# Mutating a minibinder against a clostridial surface protein

The target was the bacterial surface protein 26-residue repeat from Clostridia.

Target sequence: MSIIEAAIYGKIQKLSGDLKPFTPEERKELEECKKQIENYKVQVSTYESEIAEKNNQIAEKDIEIKNSKQKADTYESVLTGEVTEFVIPSEWTEIRRGAFNACTKLTSVTLSDSITIIGVTAFNFCSSLESINIPDGVTEIRDNAFYGCASLVNMTISNTVTKLGKSVFINCSNLTNVTLGSGFNCNGLDLSPSTKYSVDTLVAMLTALADRTGQTAYILTLGATNLAKLSDAQKAIATNKNWTLA

Starting binder sequence: MTSADDFTPDEIEAMRELSRRFAPVLGIPFPDDGNDLWYYNLASGVIDFFVPDAGLEEQRQFLRDFRAGKYAGITAEELRQAKRRSNLRRL

Computed backbone of the complex, before any changes:
């Protein structure tokens, strides 16, 4: 049997349709192609899974970018000093030095309970700020923090405040309604830049002072004009608790 | 941190000049009453926009540059941008 005759029989079998088997070589090639197709299917499935995971990561990053942009837009007026009203985020543990320096259009700020320190010059020249509540948790108010808050009328200071810097309330000449937290115990509070306190307001301040009997005397500075509004009995509210009125 | 007492009378006068220049730009009335602490506090605040956390010598250098005319052309917008950059470092 010649090689040519064998090839003819193989070709006839192939042409008579799918009822005839392939040659051994044709079967081997077909099985290799089937293997390769299956390998590609697995590889494509792997890539599809990787693409799906990357799409999920992209969606997560898009949310993060959107949130960062919204935060930046919210703070833009603070950054430029054009802010009129602001609520301190609960994530802040301090108001950093100069955070609202020369924010002259700021009329209202709400401090969150998470704040422990009001930094140097934090509200320096906030000349339109009308009120401030210094909440529980604030322990320190640093130098010049409210310097030049010339429109400040209403202020509360929690009894948690134990440290005051220099010149904190200089030029706060419109302070009228100042409330000290009961048991107030901070040396060197100077409220003399304003003379607009009523007798009732001054007496309430003295009543709020912590009793320092048996301890070093602390100083509350009201200034001569405010002191002249008080009787000796009213001043004794503070001096009987070992406070020096200046 | 610096205080007004760190500066000579001539440097306080330069701070008065700087305050007179920039208080109107900030919408702050300028007091012509010799209030050296006021002049120091406003001037040091403005310097802080351009030179964040400026120490004593940096403030002195700024005052010399101001008197030499370096900042004569600063617009309200340029001051807002300086404030913005300083605040970005703090937020």
């Amino acid at each position: 049997m010649s090689i040519i005759e064998a090839a003819i029989y193989g070709k006839i079998q192939k042409l008579s349709g799918d009822l005839k088997p392939f040659t051994p070589e044709e079967r081997k090639e077909l099985e290799e192609c089937k293997k390769q197709i299956e390998n590609y299917k697995v590889q494509v499935s792997t890539y599809e899974s990787e693409i799906a995971e990357k799409n999920n990561q992209i969606a997560e990053k898009d949310i993060e970018i959107k949130n960062s942009k919204q935060k930046a837009d919210t703070y833009e007026s603070v950054l430029t000093g054009e802010v009129t009203e602001f609520v301190i985020p609960s994530e802040w543990t301090e108001i950093r030095r100069g955070a609202f320096n020369a924010c002259t259009k700021l009329t209202s700020v709400t401090l969150s309970d998470s704040i422990t320190i009001i930094g140097v010059t934090a509200f320096n020249f906030c000349s339109s700020l009308e009120s401030i509540n210094i909440p529980d948790g604030v322990t320190e108010i640093r130098d010049n923090a409210f310097y030049g808050c010339a429109s400040l009328v209403n202020m509360t200071i929690s009894n948690t405040v134990t440290k005051l810097g220099k010149s904190v309330f200089i030029n706060c000449s419109n302070l009228t309604n100042v409330t000290l937290g009961s048991g107030f115990n901070c040396n060197g509070l100077d409220l003399s830049p304003s003379t607009k306190y009523s007798v009732d307001t001054l007496v309430a301040m003295l009543t709020a002072l912590a009793d320092r009997t048996g301890q070093t005397a602390y100083i509350l500075t009201l200034g001569a004009t405010n002191l002249a509004k008080l009787s000796d009995a009213q001043k004794a509210i503070a001096t009987n608790k070992n406070w020096t009125l200046a | 941190m610096t205080s007004a007492d760190d500066f000579t009378p001539d440097e306080i006068e330069a701070m008065r000049e700087l305050s007179r220049r920039f208080a109107p730009v900030l919408g702050i009335p300028f007091p012509d009453d010799g209030n050296d602490l006021w002049y120091y506090n406003l001037a040091s605040g403005v310097i802080d926009f351009f030179v964040p956390d400026a120490g004593l010598e940096e403030q002195r250098q700024f005052l010399r540059d101001f008197r030499a005319g370096k900042y004569a052309g600063i617009t309200a917008e340029e001051l807002r941008q300086a404030k913005r950059r300083s605040n970005l470092r703090r937020l």

All structures and binding changes described here were predicted by a computational model, not measured.

## 1. Leucine in place of Ile28

Leucine in place of the binder's Ile28 ranked better and became the reference, the design to build on and compare against. Both side chains lay against the target's Thr104 and Phe125, so the contacts do not explain the gain. Leucine's branching may simply have suited this binder loop better.

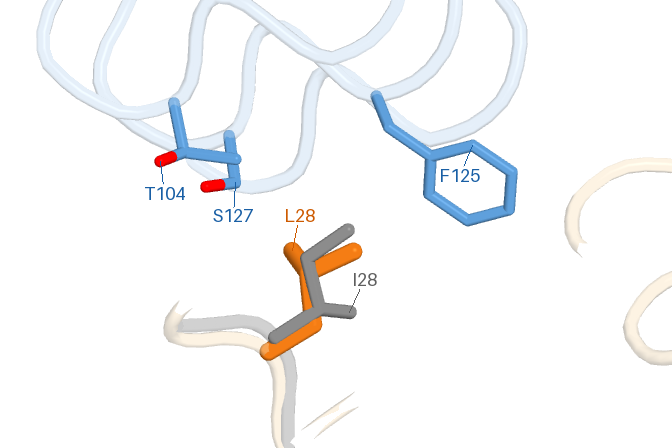
Leucine (orange) in place of Ile28 (gray), with target residues Thr104, Phe125 and Ser127 in blue. Each close-up shows one of several predicted models, with close polar atoms joined by dashes; the text counts only contacts that most of the models share.

## 2. Phenylalanine in place of Trp38, methionine in place of Lys83

With these two mutations, the modelled interaction got weaker. In helix 2, Phe38 kept tryptophan's contact with target Phe125 and its backbone hydrogen bond to target Tyr147. In helix 4, Met83 still touched the target but lost lysine's hydrogen bonds to the backbone of target Asn101 and Ala102. That loss is a plausible cause, although neither mutation was isolated here.

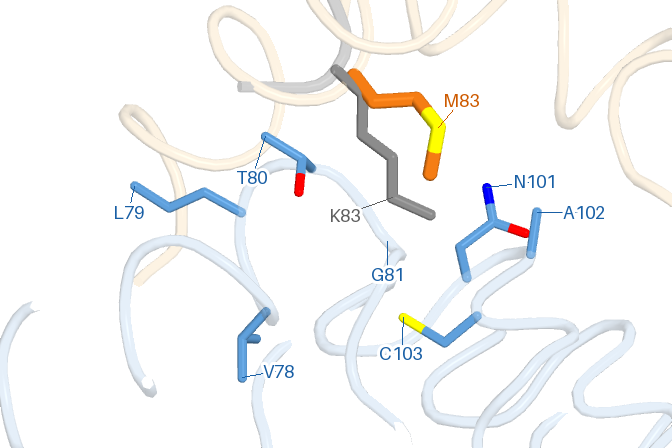
Methionine in place of Lys83, near target Thr80, Gly81, Asn101 and Ala102.

## 3. Aspartate in place of Asn41

This helix 2 mutation was predicted to be very harmful. Asn41 had rested against target Phe125 and Tyr147 and hydrogen-bonded to target Asn144. The variant could not be placed reliably on the target, perhaps because a charge is costly to bury beside aromatic rings.

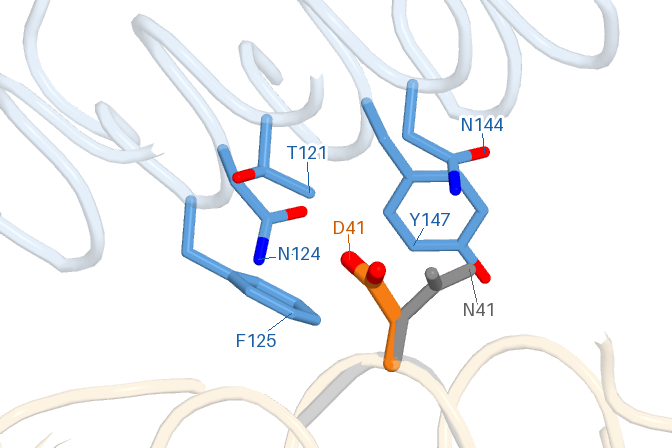
Aspartate in place of Asn41, overlaid on the reference pose beside target Phe125, Asn144 and Tyr147.

## 4. Glutamate in place of Asn87, methionine in place of Leu91

The pair ranked far worse. Asn87, in helix 4, had hydrogen-bonded to the backbone of target Leu79, a residue that the binder's terminal Leu91 only grazed. No dependable binding arrangement emerged for the variant. Glutamate's side chain cannot donate a hydrogen bond as asparagine's can, but the methionine may share the blame.

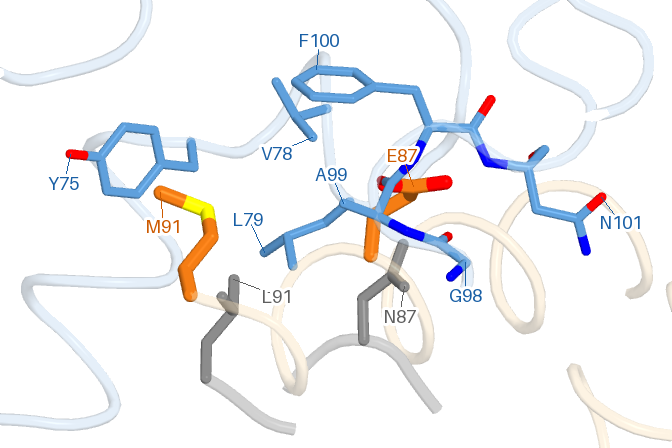
Glutamate in place of Asn87 and methionine in place of Leu91, overlaid on the reference pose near target Tyr75, Leu79 and Ala99.

## 5. Threonine in place of Trp38, tyrosine in place of Asp53

Together these were predicted to weaken binding greatly. The small Thr38 no longer reached target Phe125, and Tyr53 gave up a loop's salt bridge to target Arg97 without finding a lasting partner. The binder also shifted, and its Leu26 and Leu28 lost contact with target Thr104. Either mutation could have unsettled it.

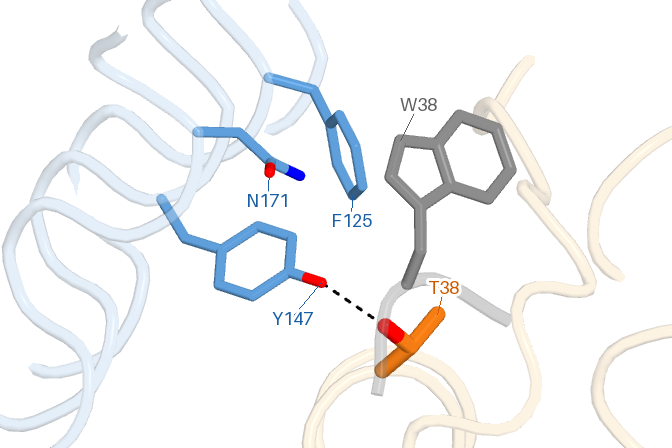
Threonine in place of Trp38, with target Phe125, Tyr147 and Asn171.

## 6. Serine in place of Gly45

The modelled interaction got much stronger with serine, and this variant became the reference. Gly45, in helix 2, had offered only a backbone hydrogen bond to target Asn101, whereas Ser45 bonded to both Asn101 and Asn124 of the target. A small hydroxyl apparently fitted the space by these amides. Elsewhere, binder Asn41 gained a hydrogen bond to target Asn124, and binder Asn87 to the backbone of target Gly98.

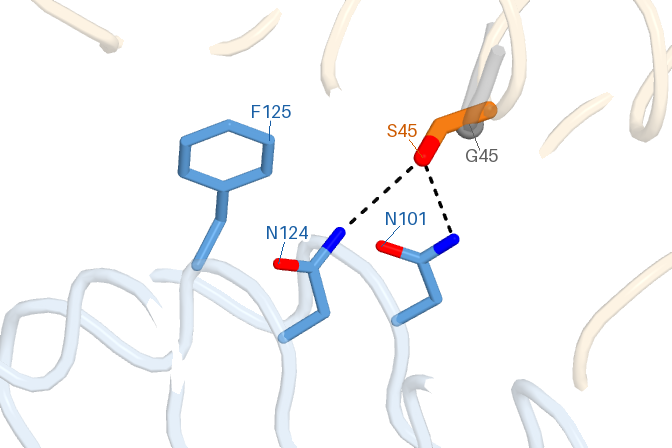
Serine in place of Gly45, with target Asn101, Asn124 and Phe125.

## 7. Isoleucine in place of Lys83

Isoleucine here ranked worse. It stayed against target Ala102 but could not reproduce lysine's hydrogen bond to that residue's backbone. As with the earlier methionine, this suggests that nonpolar contact alone did not replace the lysine's amino group.

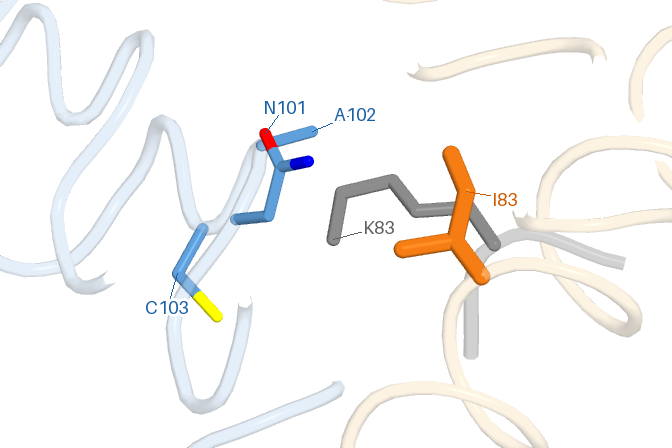
Isoleucine in place of Lys83, beside target Asn101, Ala102 and Cys103.

## 8. Glutamate in place of Met1, phenylalanine in place of Trp38

This combination was predicted to strengthen binding, and both mutations entered the reference. At the binder's N terminus, Glu1 kept methionine's contact with target Val120 and added packing and a salt bridge with target Arg97. Phe38 preserved the aromatic contact with target Phe125, while neighbouring binder Leu37 reached target Ile170. The new charge pair is an attractive explanation, but neither mutation was tried alone.

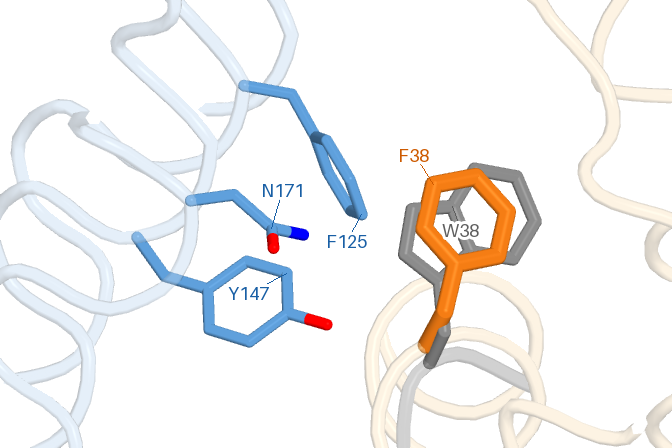
Phenylalanine in place of Trp38, with target Phe125, Tyr147 and Asn171.

## 9. Valine in place of Leu91

Shortening the last side chain was predicted to be harmless but no help, so the reference kept leucine. Leu91 by now nestled among target Tyr75, Leu79, Trp92, Ala99 and Phe100. Valine occupied the same patch, trading Leu79 for target Phe86, which suggests some latitude in hydrophobic size.

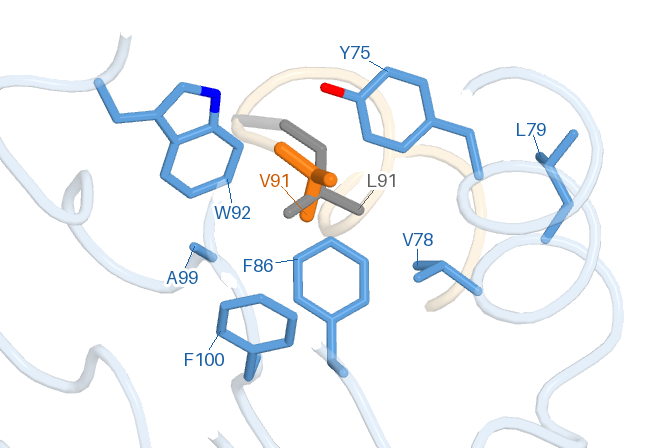
Valine in place of Leu91, among target Tyr75, Leu79, Phe86, Trp92 and Phe100.

## 10. Phenylalanine in place of Leu26, histidine in place of Phe38

This variant ranked far below the reference. Leu26, in helix 1, had made a backbone hydrogen bond to target Thr104, which Phe26 only brushed. His38 scarcely met target Phe125 and Tyr147, both of which Phe38 had engaged. A more polar ring may suit this patch poorly, though the added bulk at position 26 could also be responsible.

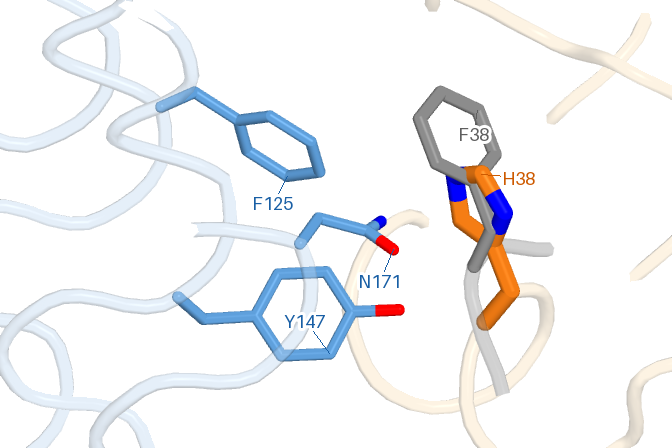
Histidine in place of Phe38, near target Phe125, Tyr147 and Asn171.

## 11. Isoleucine in place of Leu28, glycine in place of Ser45

Restoring these two starting residues made the modelled interaction much weaker. Ile28 touched the same target residues as leucine, but Gly45 lost the link to target Asn124 and kept only a backbone bond to target Asn101. The result agreed with the earlier single mutations, of which serine had brought the larger gain.

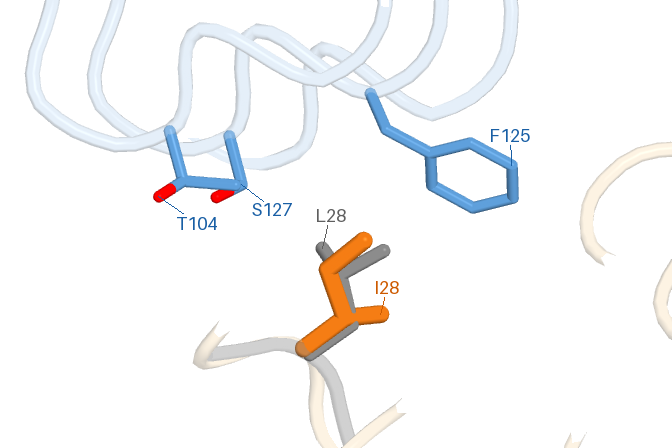
Isoleucine in place of Leu28, with target Thr104, Phe125 and Ser127.

## 12. Tryptophan in place of Glu1, threonine in place of Asp53

Replacing both acidic residues was predicted to be harmful. Trp1 spread over target Arg97, Val120 and Thr121, while Thr53 hardly reached Arg97. Neither could retain a salt bridge to that arginine, and the broader packing apparently did not compensate. The two mutations' shares cannot be separated.

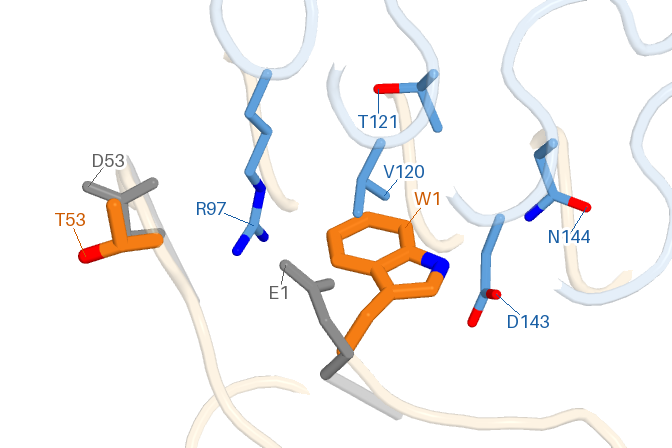
Tryptophan in place of Glu1 and threonine in place of Asp53, around target Arg97, Val120 and Thr121.

## 13. Serine in place of Phe49

Predicted binding weakened sharply with this helix 2 mutation. The Phe49 ring had leaned on target Asn101, whereas serine made no persistent contact, and binder Ser45 lost its hydrogen bond to target Asn124. The ring probably supported the adjacent polar network as well as covering surface.

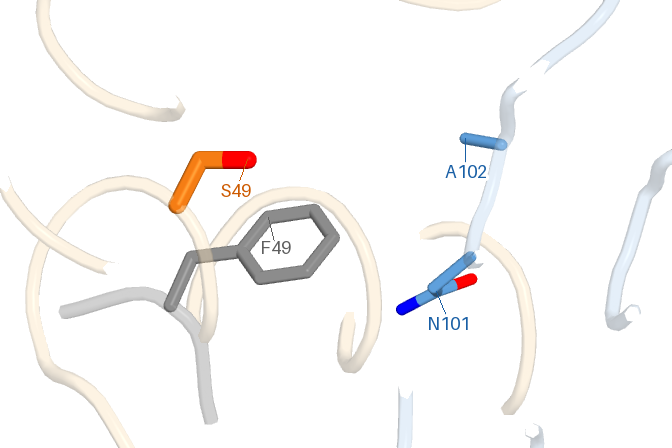
Serine in place of Phe49, beside target Asn101 and Ala102.

## 14. Serine in place of Leu37

Serine at this helix 2 position ranked worse. It hydrogen-bonded to target Tyr147 but surrendered leucine's packing against that ring and target Ile170. Hydrophobic coverage seems to have been worth more here than new polar bonds.

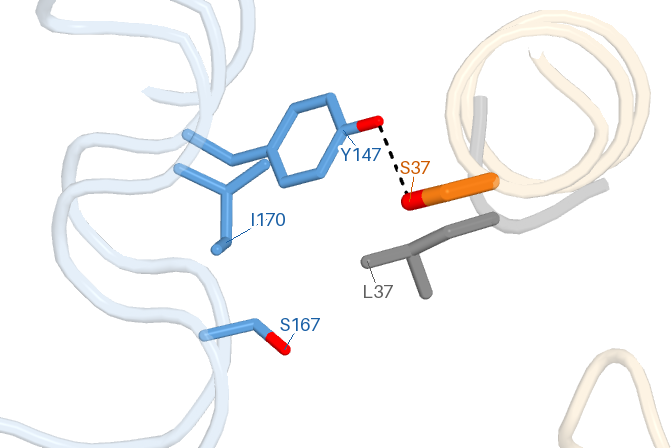
Serine in place of Leu37, with target Tyr147, Ser167 and Ile170.

## 15. Aspartate in place of Asn87

The modelled interaction got far weaker with aspartate. Asn87 had touched target Leu79 and hydrogen-bonded to the target backbone at Gly98, Ala99 and Asn101, while Asp87 made only glancing contacts. Backbone carbonyls need a donor, so the loss of the amide is the likely cause, consistent with the earlier glutamate variant.

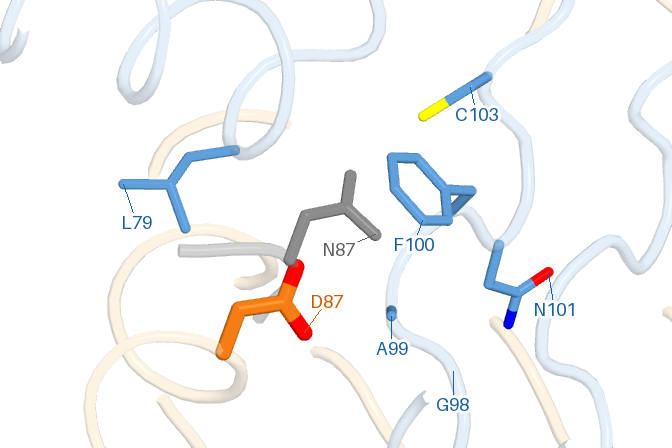
Aspartate in place of Asn87, near target Leu79, Gly98, Ala99 and Asn101.

## The final design and what the predictions favor

Variant 8 was the best overall, ranking far better than the start, with a confidently predicted interface. It carried glutamate in place of Met1, leucine in place of Ile28, phenylalanine in place of Trp38 and serine in place of Gly45.

Final binder sequence: ETSADDFTPDEIEAMRELSRRFAPVLGLPFPDDGNDLFYYNLASSVIDFFVPDAGLEEQRQFLRDFRAGKYAGITAEELRQAKRRSNLRRL

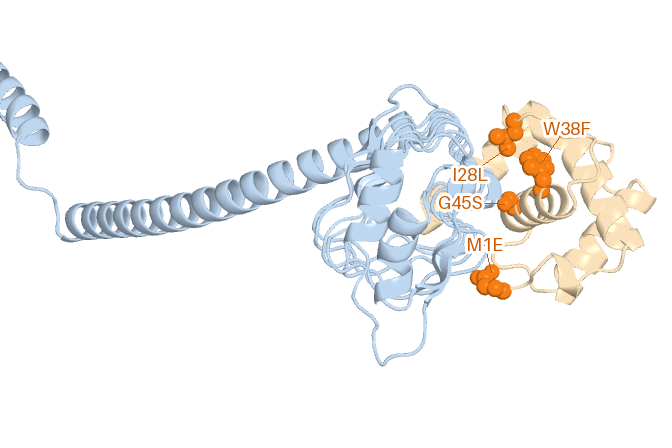
The final complex, with the target pale blue, the binder pale orange and the side chains that differ from the start as orange spheres.

The predictions favored a binder that covered the target's Phe125, Tyr147 and Ile170 with hydrophobic side chains: leucine at positions 28 and 37, and phenylalanine or tryptophan at 38. Beside the target's Asn101 and Asn124, they favored neutral hydrogen-bonding groups, binder Asn41 and Ser45, flanked by the ring of Phe49. The target's backbone from Gly98 to Ala102 was best served by donors, binder Lys83 and Asn87, and its Arg97 by acidic residues at binder positions 1 and 53. Position 91 accepted either leucine or valine.

The clearest things to avoid were acids in place of the binder's interface asparagines, serine in place of Leu37 or Phe49, and a purely nonpolar side chain at 83. Small or polar residues at 38 and removal of the acids facing target Arg97 also looked unfavorable, though that evidence came only from paired mutations.